# Side-chain requirements for a minibinder against a Hymenobacter DUF4252 protein

The site on this DUF4252 domain-containing protein from Hymenobacter poses a mixed chemical problem: an exposed strand offers backbone hydrogen bonds, while aromatic, aliphatic and charged side chains crowd around it. A binder must cover the nonpolar surface without leaving polar groups stranded. Every structure and every effect on binding described here is a computed prediction, not a measurement.

Target sequence: MKTLYTLALFLFVATTALGQATGPVVDFCGQQYEVPAGATLVSPYEVRADKYDLVLMYVNYPELRNGAPAEYTKQRMKKVKGKDLQEIACFIQGTPAKAFKYHYETEKGPVYELLAYGVTKGQATMIQLTLDVDPYNNVEIPEFARQFVHFDK

Starting 71-residue minibinder: MLKYRVFILKDPEDGKIYVSVLLPTEDGFYLFILPPIDIDEVEAIAEKTDNNGNTYLVEYSKDGAKVKKIK

The binder's third strand initially pairs with the target backbone at Tyr58, and neighbouring strands and loops reach target Tyr45 and the helical residues Tyr72, Gln75 and Lys78. Each mutant is compared with the parent sequence, meaning the best design so far. All changes are in the binder, and the partners they contact are target residues.

## 1. Leu9→Phe, Asp27→Thr, Lys48→Arg, Asn51→His

Leu9 rests against target Lys78 and Lys79, Asp27 makes a backbone hydrogen bond to Tyr58, and Lys48 forms a salt bridge with Glu63. Asn51 lies against Asn60 and Tyr61 and hydrogen-bonds to the backbone of Val59 and Tyr61. Predicted affinity decreases sharply, and no reliable binding mode emerges. Histidine may fit asparagine's hydrogen-bond geometry poorly, but no change is tested alone.

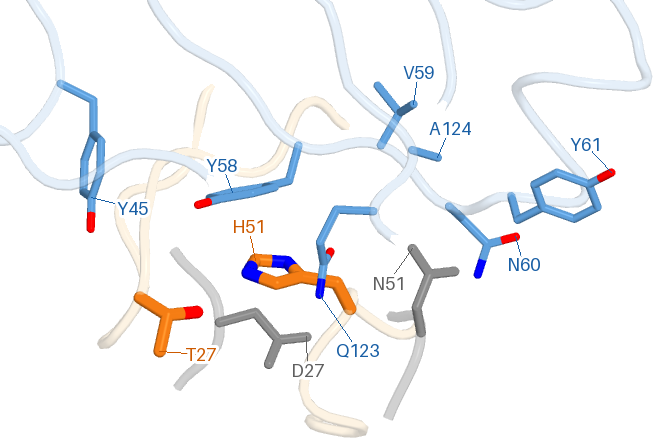
Asn51→His and Asp27→Thr near target Tyr58, Asn60 and Tyr61, with old side chains gray, new ones orange and target residues blue. Throughout, dashed lines are the polar contacts of just the one model drawn; a bond that most other predictions lack is treated as absent in the text.

## 2. Ser20→Asn, Phe29→Pro, Asp38→Pro, Asn51→Asp

Ser20 grazes target Tyr72 and Gln75, while Asp38 has no steady partner. Phe29 covers Pro44 and Tyr45 and pairs with the Tyr58 backbone, and Asn51 holds the backbone around Asn60. The modelled interaction gets much weaker, leaving the binder's placement uncertain. Aspartate lacks asparagine's side-chain hydrogen-bond donor, which is one possible cause among several.

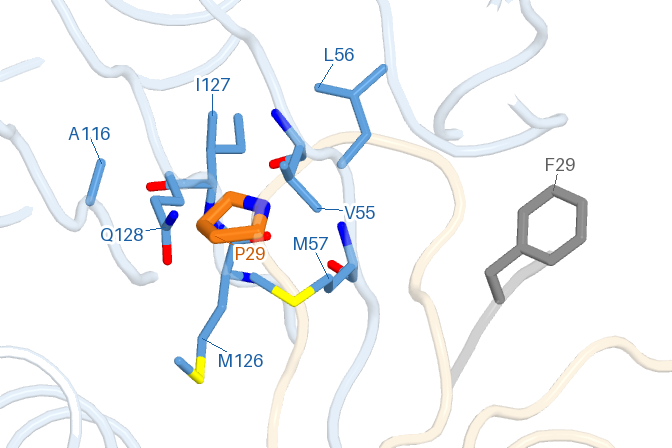
Phe29→Pro laid onto the earlier design's pose, near target Val55, Leu56 and Met57.

## 3. Leu31→Trp

Leu31 sits against target Met57 and Tyr72 and pairs with the Tyr58 backbone. The change is predicted to destabilize the complex severely, and no dependable structure results. A large, rigid indole is probably hard to accommodate so close to the paired strands.

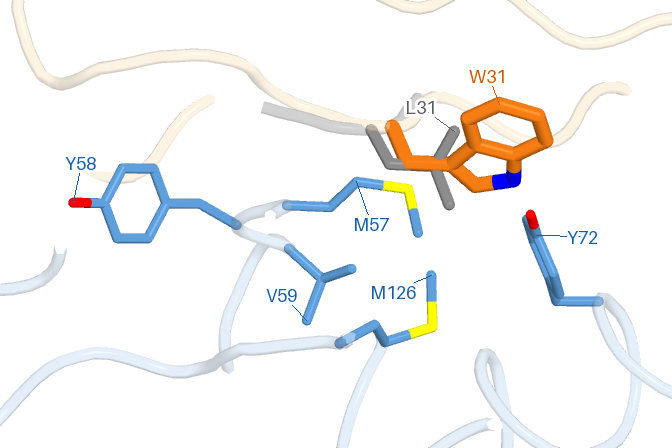
Leu31→Trp among target Met57, Tyr72 and Met126.

## 4. Tyr30→Arg

Tyr30, on the pairing strand, lies against target Tyr58 and Val59. With arginine, predicted affinity decreases steeply and the binder finds no convincing position. A flexible, charged chain is probably a poor substitute for a broad ring on this largely nonpolar patch.

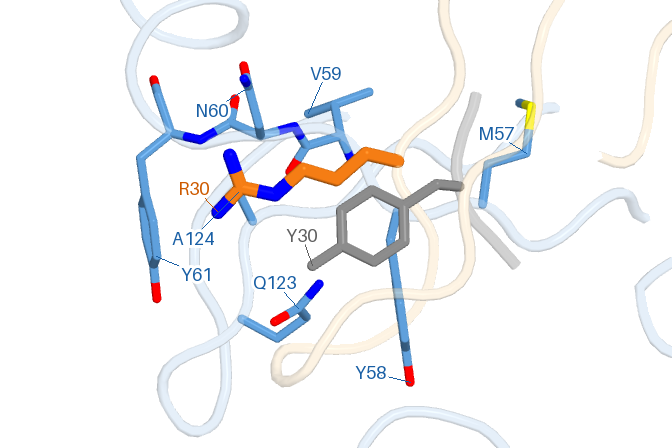
Tyr30→Arg laid onto the earlier design's pose, near target Tyr58 and Val59.

## 5. Phe29→Leu

Phe29 contacts target Pro44 and Tyr45 beside its backbone link to Tyr58. Predicted affinity is essentially unchanged, so the starting design remains the parent sequence. Leu29 keeps the backbone link and Tyr45, trading Pro44 for Met57. Binder Ser20 gains contacts with Tyr72 and Gln75, while other contacts with Tyr45 and Lys78 lapse. An aromatic ring appears unnecessary here.

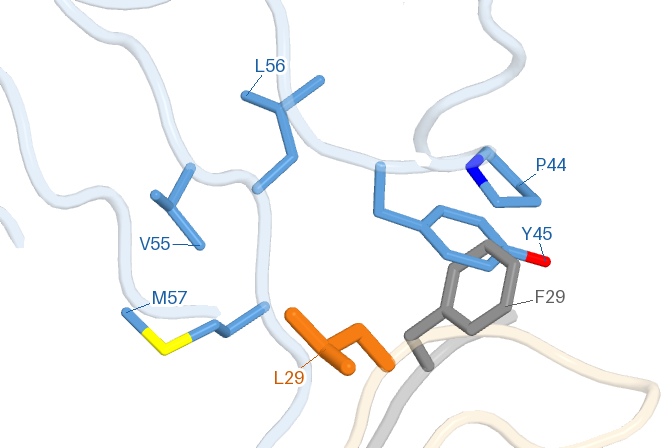
Phe29→Leu near target Pro44, Tyr45 and Met57.

## 6. Pro12→Glu, Pro24→Glu, Phe29→Leu, Ile33→Val

Neither proline has a steady target contact. Phe29 covers target Pro44 and Tyr45, and Ile33 meets Ala68 and Tyr72. The modelled interaction gets much stronger, and this mutant becomes the parent sequence with all four changes.

Glu24 now lies against Tyr45 and hydrogen-bonds to it, Leu29 meets Tyr45 and Met57, and Val33 meets Glu71 and Tyr72. Glu12 has no steady partner. Binder Ser20 also engages Tyr72 and Gln75. Since Leu29 alone made little difference, the gain probably needs some of the other changes. The new reach to Tyr45 is a plausible but unisolated contributor.

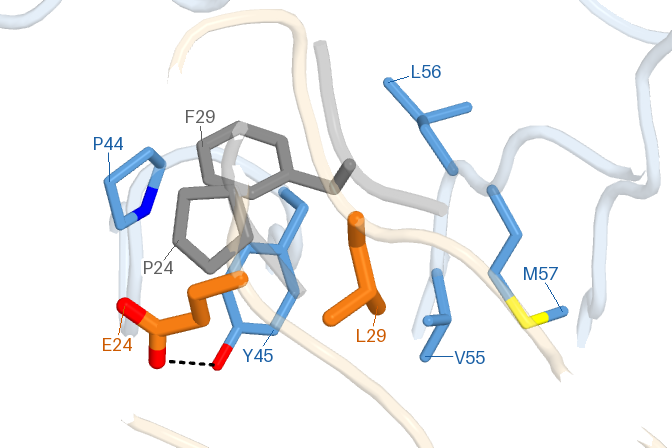
Phe29→Leu and Pro24→Glu near target Pro44, Tyr45 and Met57.

## 7. Leu9→Arg, Asp14→Leu, Leu29→Phe, Asp50→Asn

Leu9 contacts target Gln75 and Lys78, Asp14 forms a salt bridge with Lys78, Leu29 meets Tyr45 and Met57, and Asp50 brushes Asn60. Together the changes are predicted to destabilize the complex greatly. Arg9 keeps leucine's partners, but Leu14 disengages and binder Asp11 also loses its bridge to Lys78. Phe29 meets Ser43 and Tyr45, and the hydrogen bond from binder Glu24 disappears. Removing negative charge and adding positive charge beside a lysine is a likely liability.

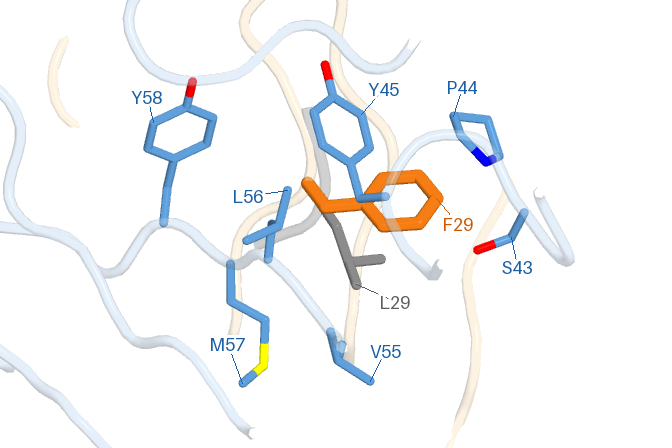
Leu29→Phe near target Ser43, Tyr45 and Met57.

## 8. Ser20→Ala, Leu22→Tyr, Leu29→Phe, Leu31→Phe

Ser20 touches target Tyr72 and hydrogen-bonds to Gln75. Leu22 and Leu29 contact Met57, the latter also Tyr45, and Leu31 contacts Tyr72. A large decrease in predicted affinity follows, with no trustworthy arrangement of the chains. The added rings may crowd the centre of the interface, while alanine cannot make serine's hydrogen bond.

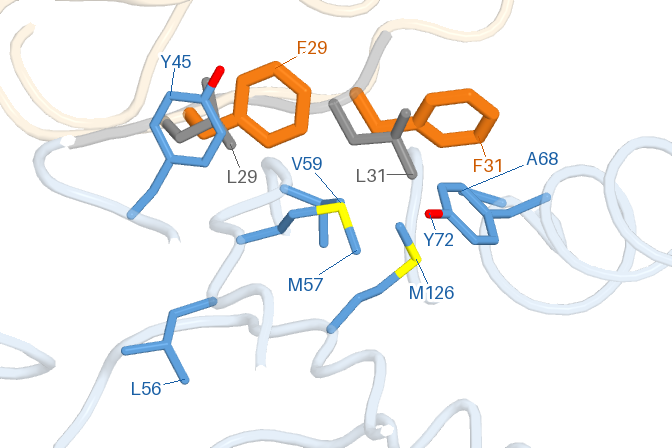
Leu31→Phe and Leu29→Phe near target Tyr45, Met57 and Tyr72.

## 9. Leu9→Ala, Asp11→Ser, Leu29→Phe, Asp50→Asn

Leu9 and Asp11 both lie against target Lys78, with Asp11 adding a salt bridge. Leu29 meets Tyr45 and Met57, and Asp50 only skims Asn60. The modelled interaction gets far weaker, and the docking is unresolved. Losing both nonpolar cover and a countercharge for Lys78 could explain this, although the accompanying changes may contribute.

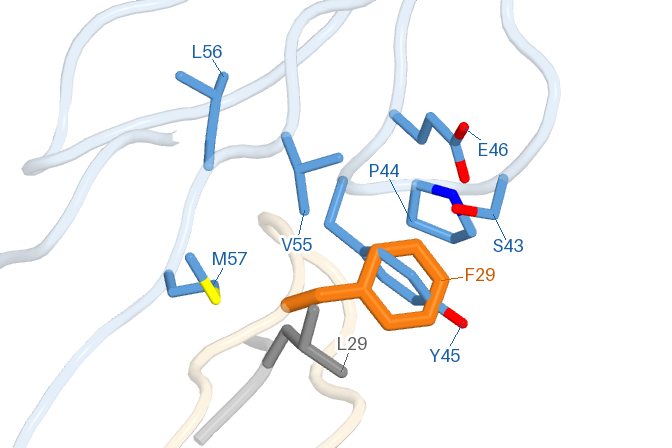
Leu29→Phe laid onto the earlier design's pose, near target Pro44, Tyr45 and Met57.

## 10. Tyr30→Val

Tyr30 spans target Tyr58 and Val59. Predicted affinity decreases. Val30 scarcely reaches Tyr58, and the contacts of binder Asp14 with Lys78 and Val33 with Tyr72 are lost. Valine is nonpolar and suits a strand but seems too short. Together with the arginine result, this suggests that the broad ring matters.

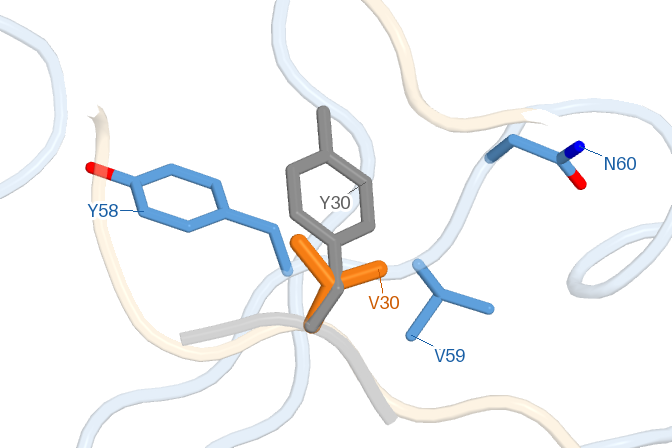
Tyr30→Val near target Tyr58, Val59 and Asn60.

## 11. Leu22→Ile, Glu24→Asp, Leu29→Phe, Leu31→Trp

Leu22 contacts target Met57, Glu24 hydrogen-bonds to Tyr45, Leu29 meets both, and Leu31 rests on Tyr72. This combination is predicted to destabilize the complex markedly. Ile22 and Phe29 both reach Tyr45, but the shorter Asp24 lets go of it. Trp31 contacts Met57, Tyr72 and Met126, while binder Ser20 loses Tyr72 and Gln75. The indole can thus enter this region, though perhaps only at the expense of neighbouring contacts.

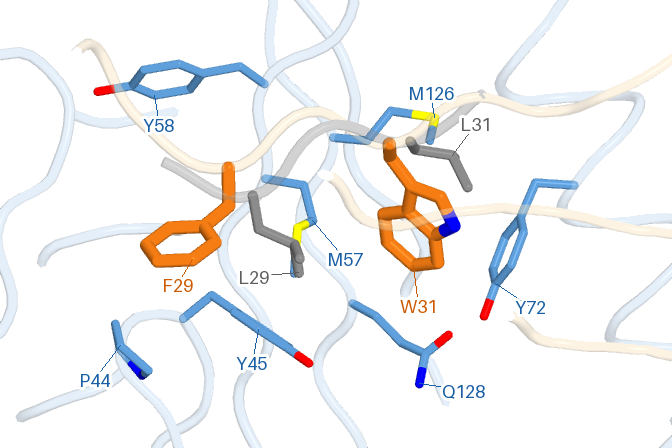
Leu31→Trp and Leu29→Phe near target Tyr45, Met57, Tyr72 and Met126.

## 12. Arg5→Tyr, Asp27→Val, Gly28→Ile, Thr49→Asp

Arg5 lightly touches target Glu46, Asp27 and Gly28 graze Tyr58, and Thr49 makes a backbone hydrogen bond to Asn60. Predicted affinity decreases greatly, and no credible binding geometry is found. The mostly faint original contacts explain little. Branched residues at 27 and 28 may strain the loop leading into the pairing strand.

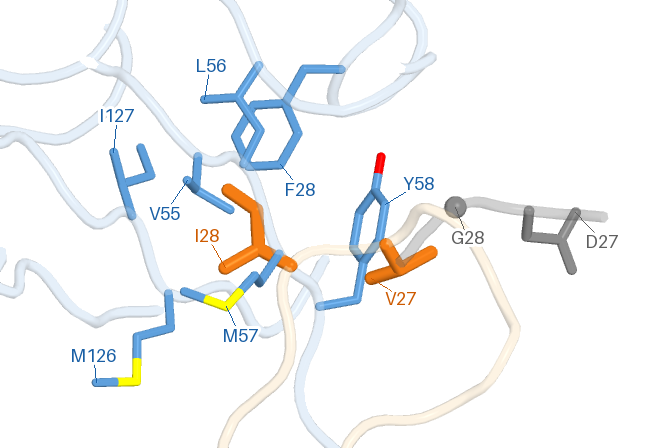
Asp27→Val and Gly28→Ile laid onto the earlier design's pose, near target Leu56, Met57 and Tyr58.

## 13. Phe32→Gln

Phe32 lies on the pairing strand but has no steady target contact. The modelled interaction gets much weaker. Gln32 just brushes target Glu63, and the binder shifts: its Phe7 reaches Tyr72, Ser20 leaves that ring, and Asn51 loses its hydrogen bond to Val59. Phenylalanine probably supports the binder's own fold and so helps position the sheet.

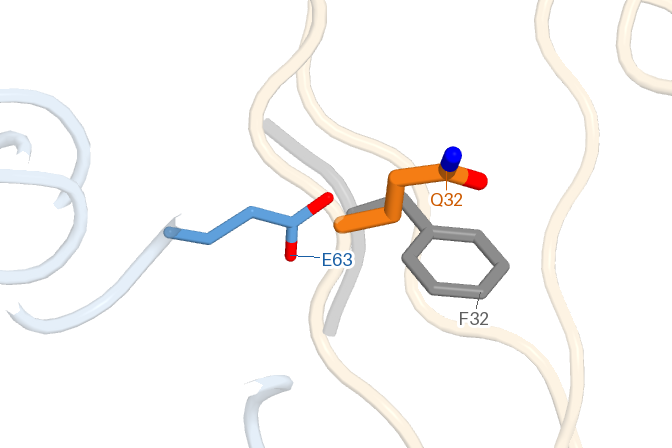
Phe32→Gln near target Glu63.

## 14. Arg5→Glu, Tyr18→Ala, Leu31→Met, Asp50→Ser

Tyr18 lies against target Gln75 and Leu31 against Tyr72, whereas Arg5 and Asp50 only graze Glu46 and Asn60, respectively. The changes are predicted to destabilize the complex substantially. Glu5 gains a salt bridge with Lys79, and Met31 meets Ala68, Tyr72 and Met126. However, Ala18 hardly reaches the helix, and binder Asp11, Ser20 and Leu22 each lose a contact. The new interactions apparently fail to compensate, though no single change can be blamed.

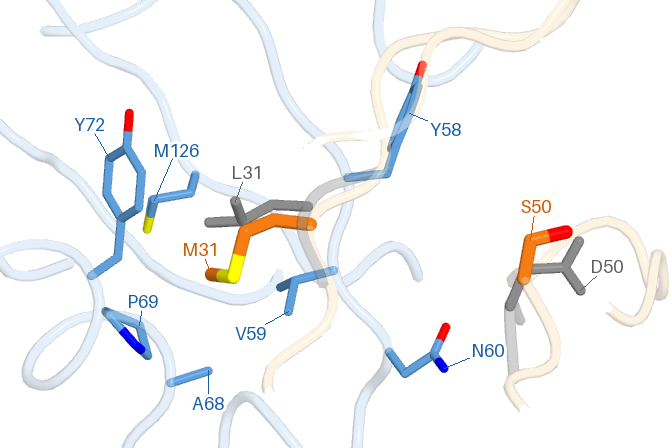
Leu31→Met and Asp50→Ser near target Asn60, Ala68, Tyr72 and Met126.

## 15. Val58→Ile

Binder Val58, on the fifth strand, has no steady target contact. Predicted affinity stays about level, and the parent sequence is retained. Ile58 also stays clear of the target, although binder Asn51 no longer rests against Asn60. A conservative change away from the interface seems to be tolerated.

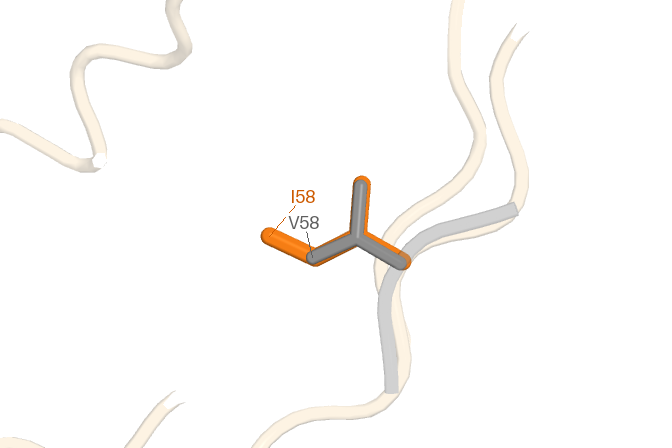
Val58→Ile in the binder, with no target residue close enough to be drawn.

## 16. Leu29→Pro

Leu29 contacts target Tyr45 and Met57 and pairs with the Tyr58 backbone. The change is predicted to stabilize the complex and is carried forward. Pro29 nestles against Tyr45 and Tyr58 and keeps the backbone hydrogen bond, presumably through its carbonyl, since proline has no amide hydrogen. Binder Arg5 and Leu22 regain Tyr45, while Glu24 trades its hydrogen bond for contact with Pro44. The compact ring may stiffen the strand and let its neighbours approach. Proline here was therefore not necessarily the problem in mutant 2.

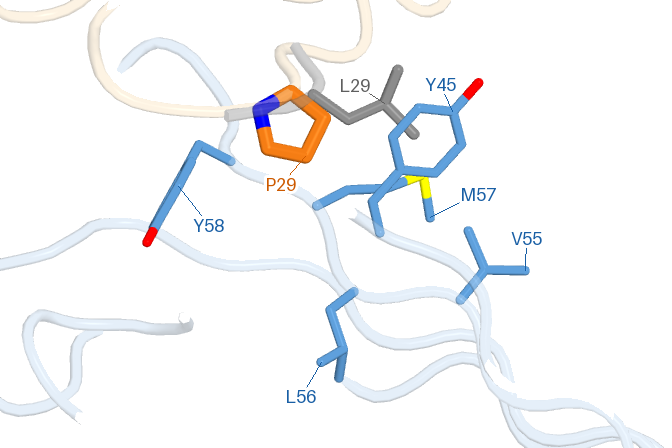
Leu29→Pro near target Tyr45, Met57 and Tyr58.

## What the target asks of a binder

The best design carries Pro12→Glu, Pro24→Glu, Phe29→Pro and Ile33→Val. Its interface is modelled with confidence, and its predicted affinity is far above that of the starting design.

Final sequence: MLKYRVFILKDEEDGKIYVSVLLETEDGPYLFVLPPIDIDEVEAIAEKTDNNGNTYLVEYSKDGAKVKKIK

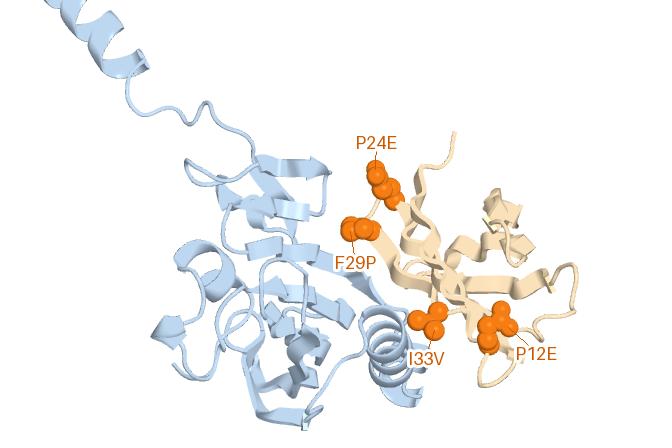
The final complex, with the target pale blue, the binder pale orange and side chains that differ from the start as orange spheres.

The predictions favor a binder strand paired with target Tyr58 through positions 29 and 31. It does best with compact proline at 29, a broad tyrosine ring at 30 and leucine at 31, against target Met57, Tyr72 and Met126. Phe32 appears to support this strand without steadily touching the target.

The surrounding preferences are less certain, because they rest on combined changes and modelled contacts. Binder Arg5, Leu22 and Glu24 enclose target Tyr45, while Tyr18, Ser20 and Val33 meet the helix bearing Tyr72 and Gln75. Target Lys78 appears to want nonpolar cover from Leu9 and negative charge from Asp11 and Asp14. On another flank, binder Lys48 pairs with Glu63, and Thr49 and Asn51 supply hydrogen bonds around Asn60.

The predictions disfavor tryptophan at 31, arginine or valine at 30 and glutamine at 32. More tentatively, they argue against crowding the centre with rings, replacing Asn51 or the loop glycine at 28, and removing the acidic partners of target Lys78.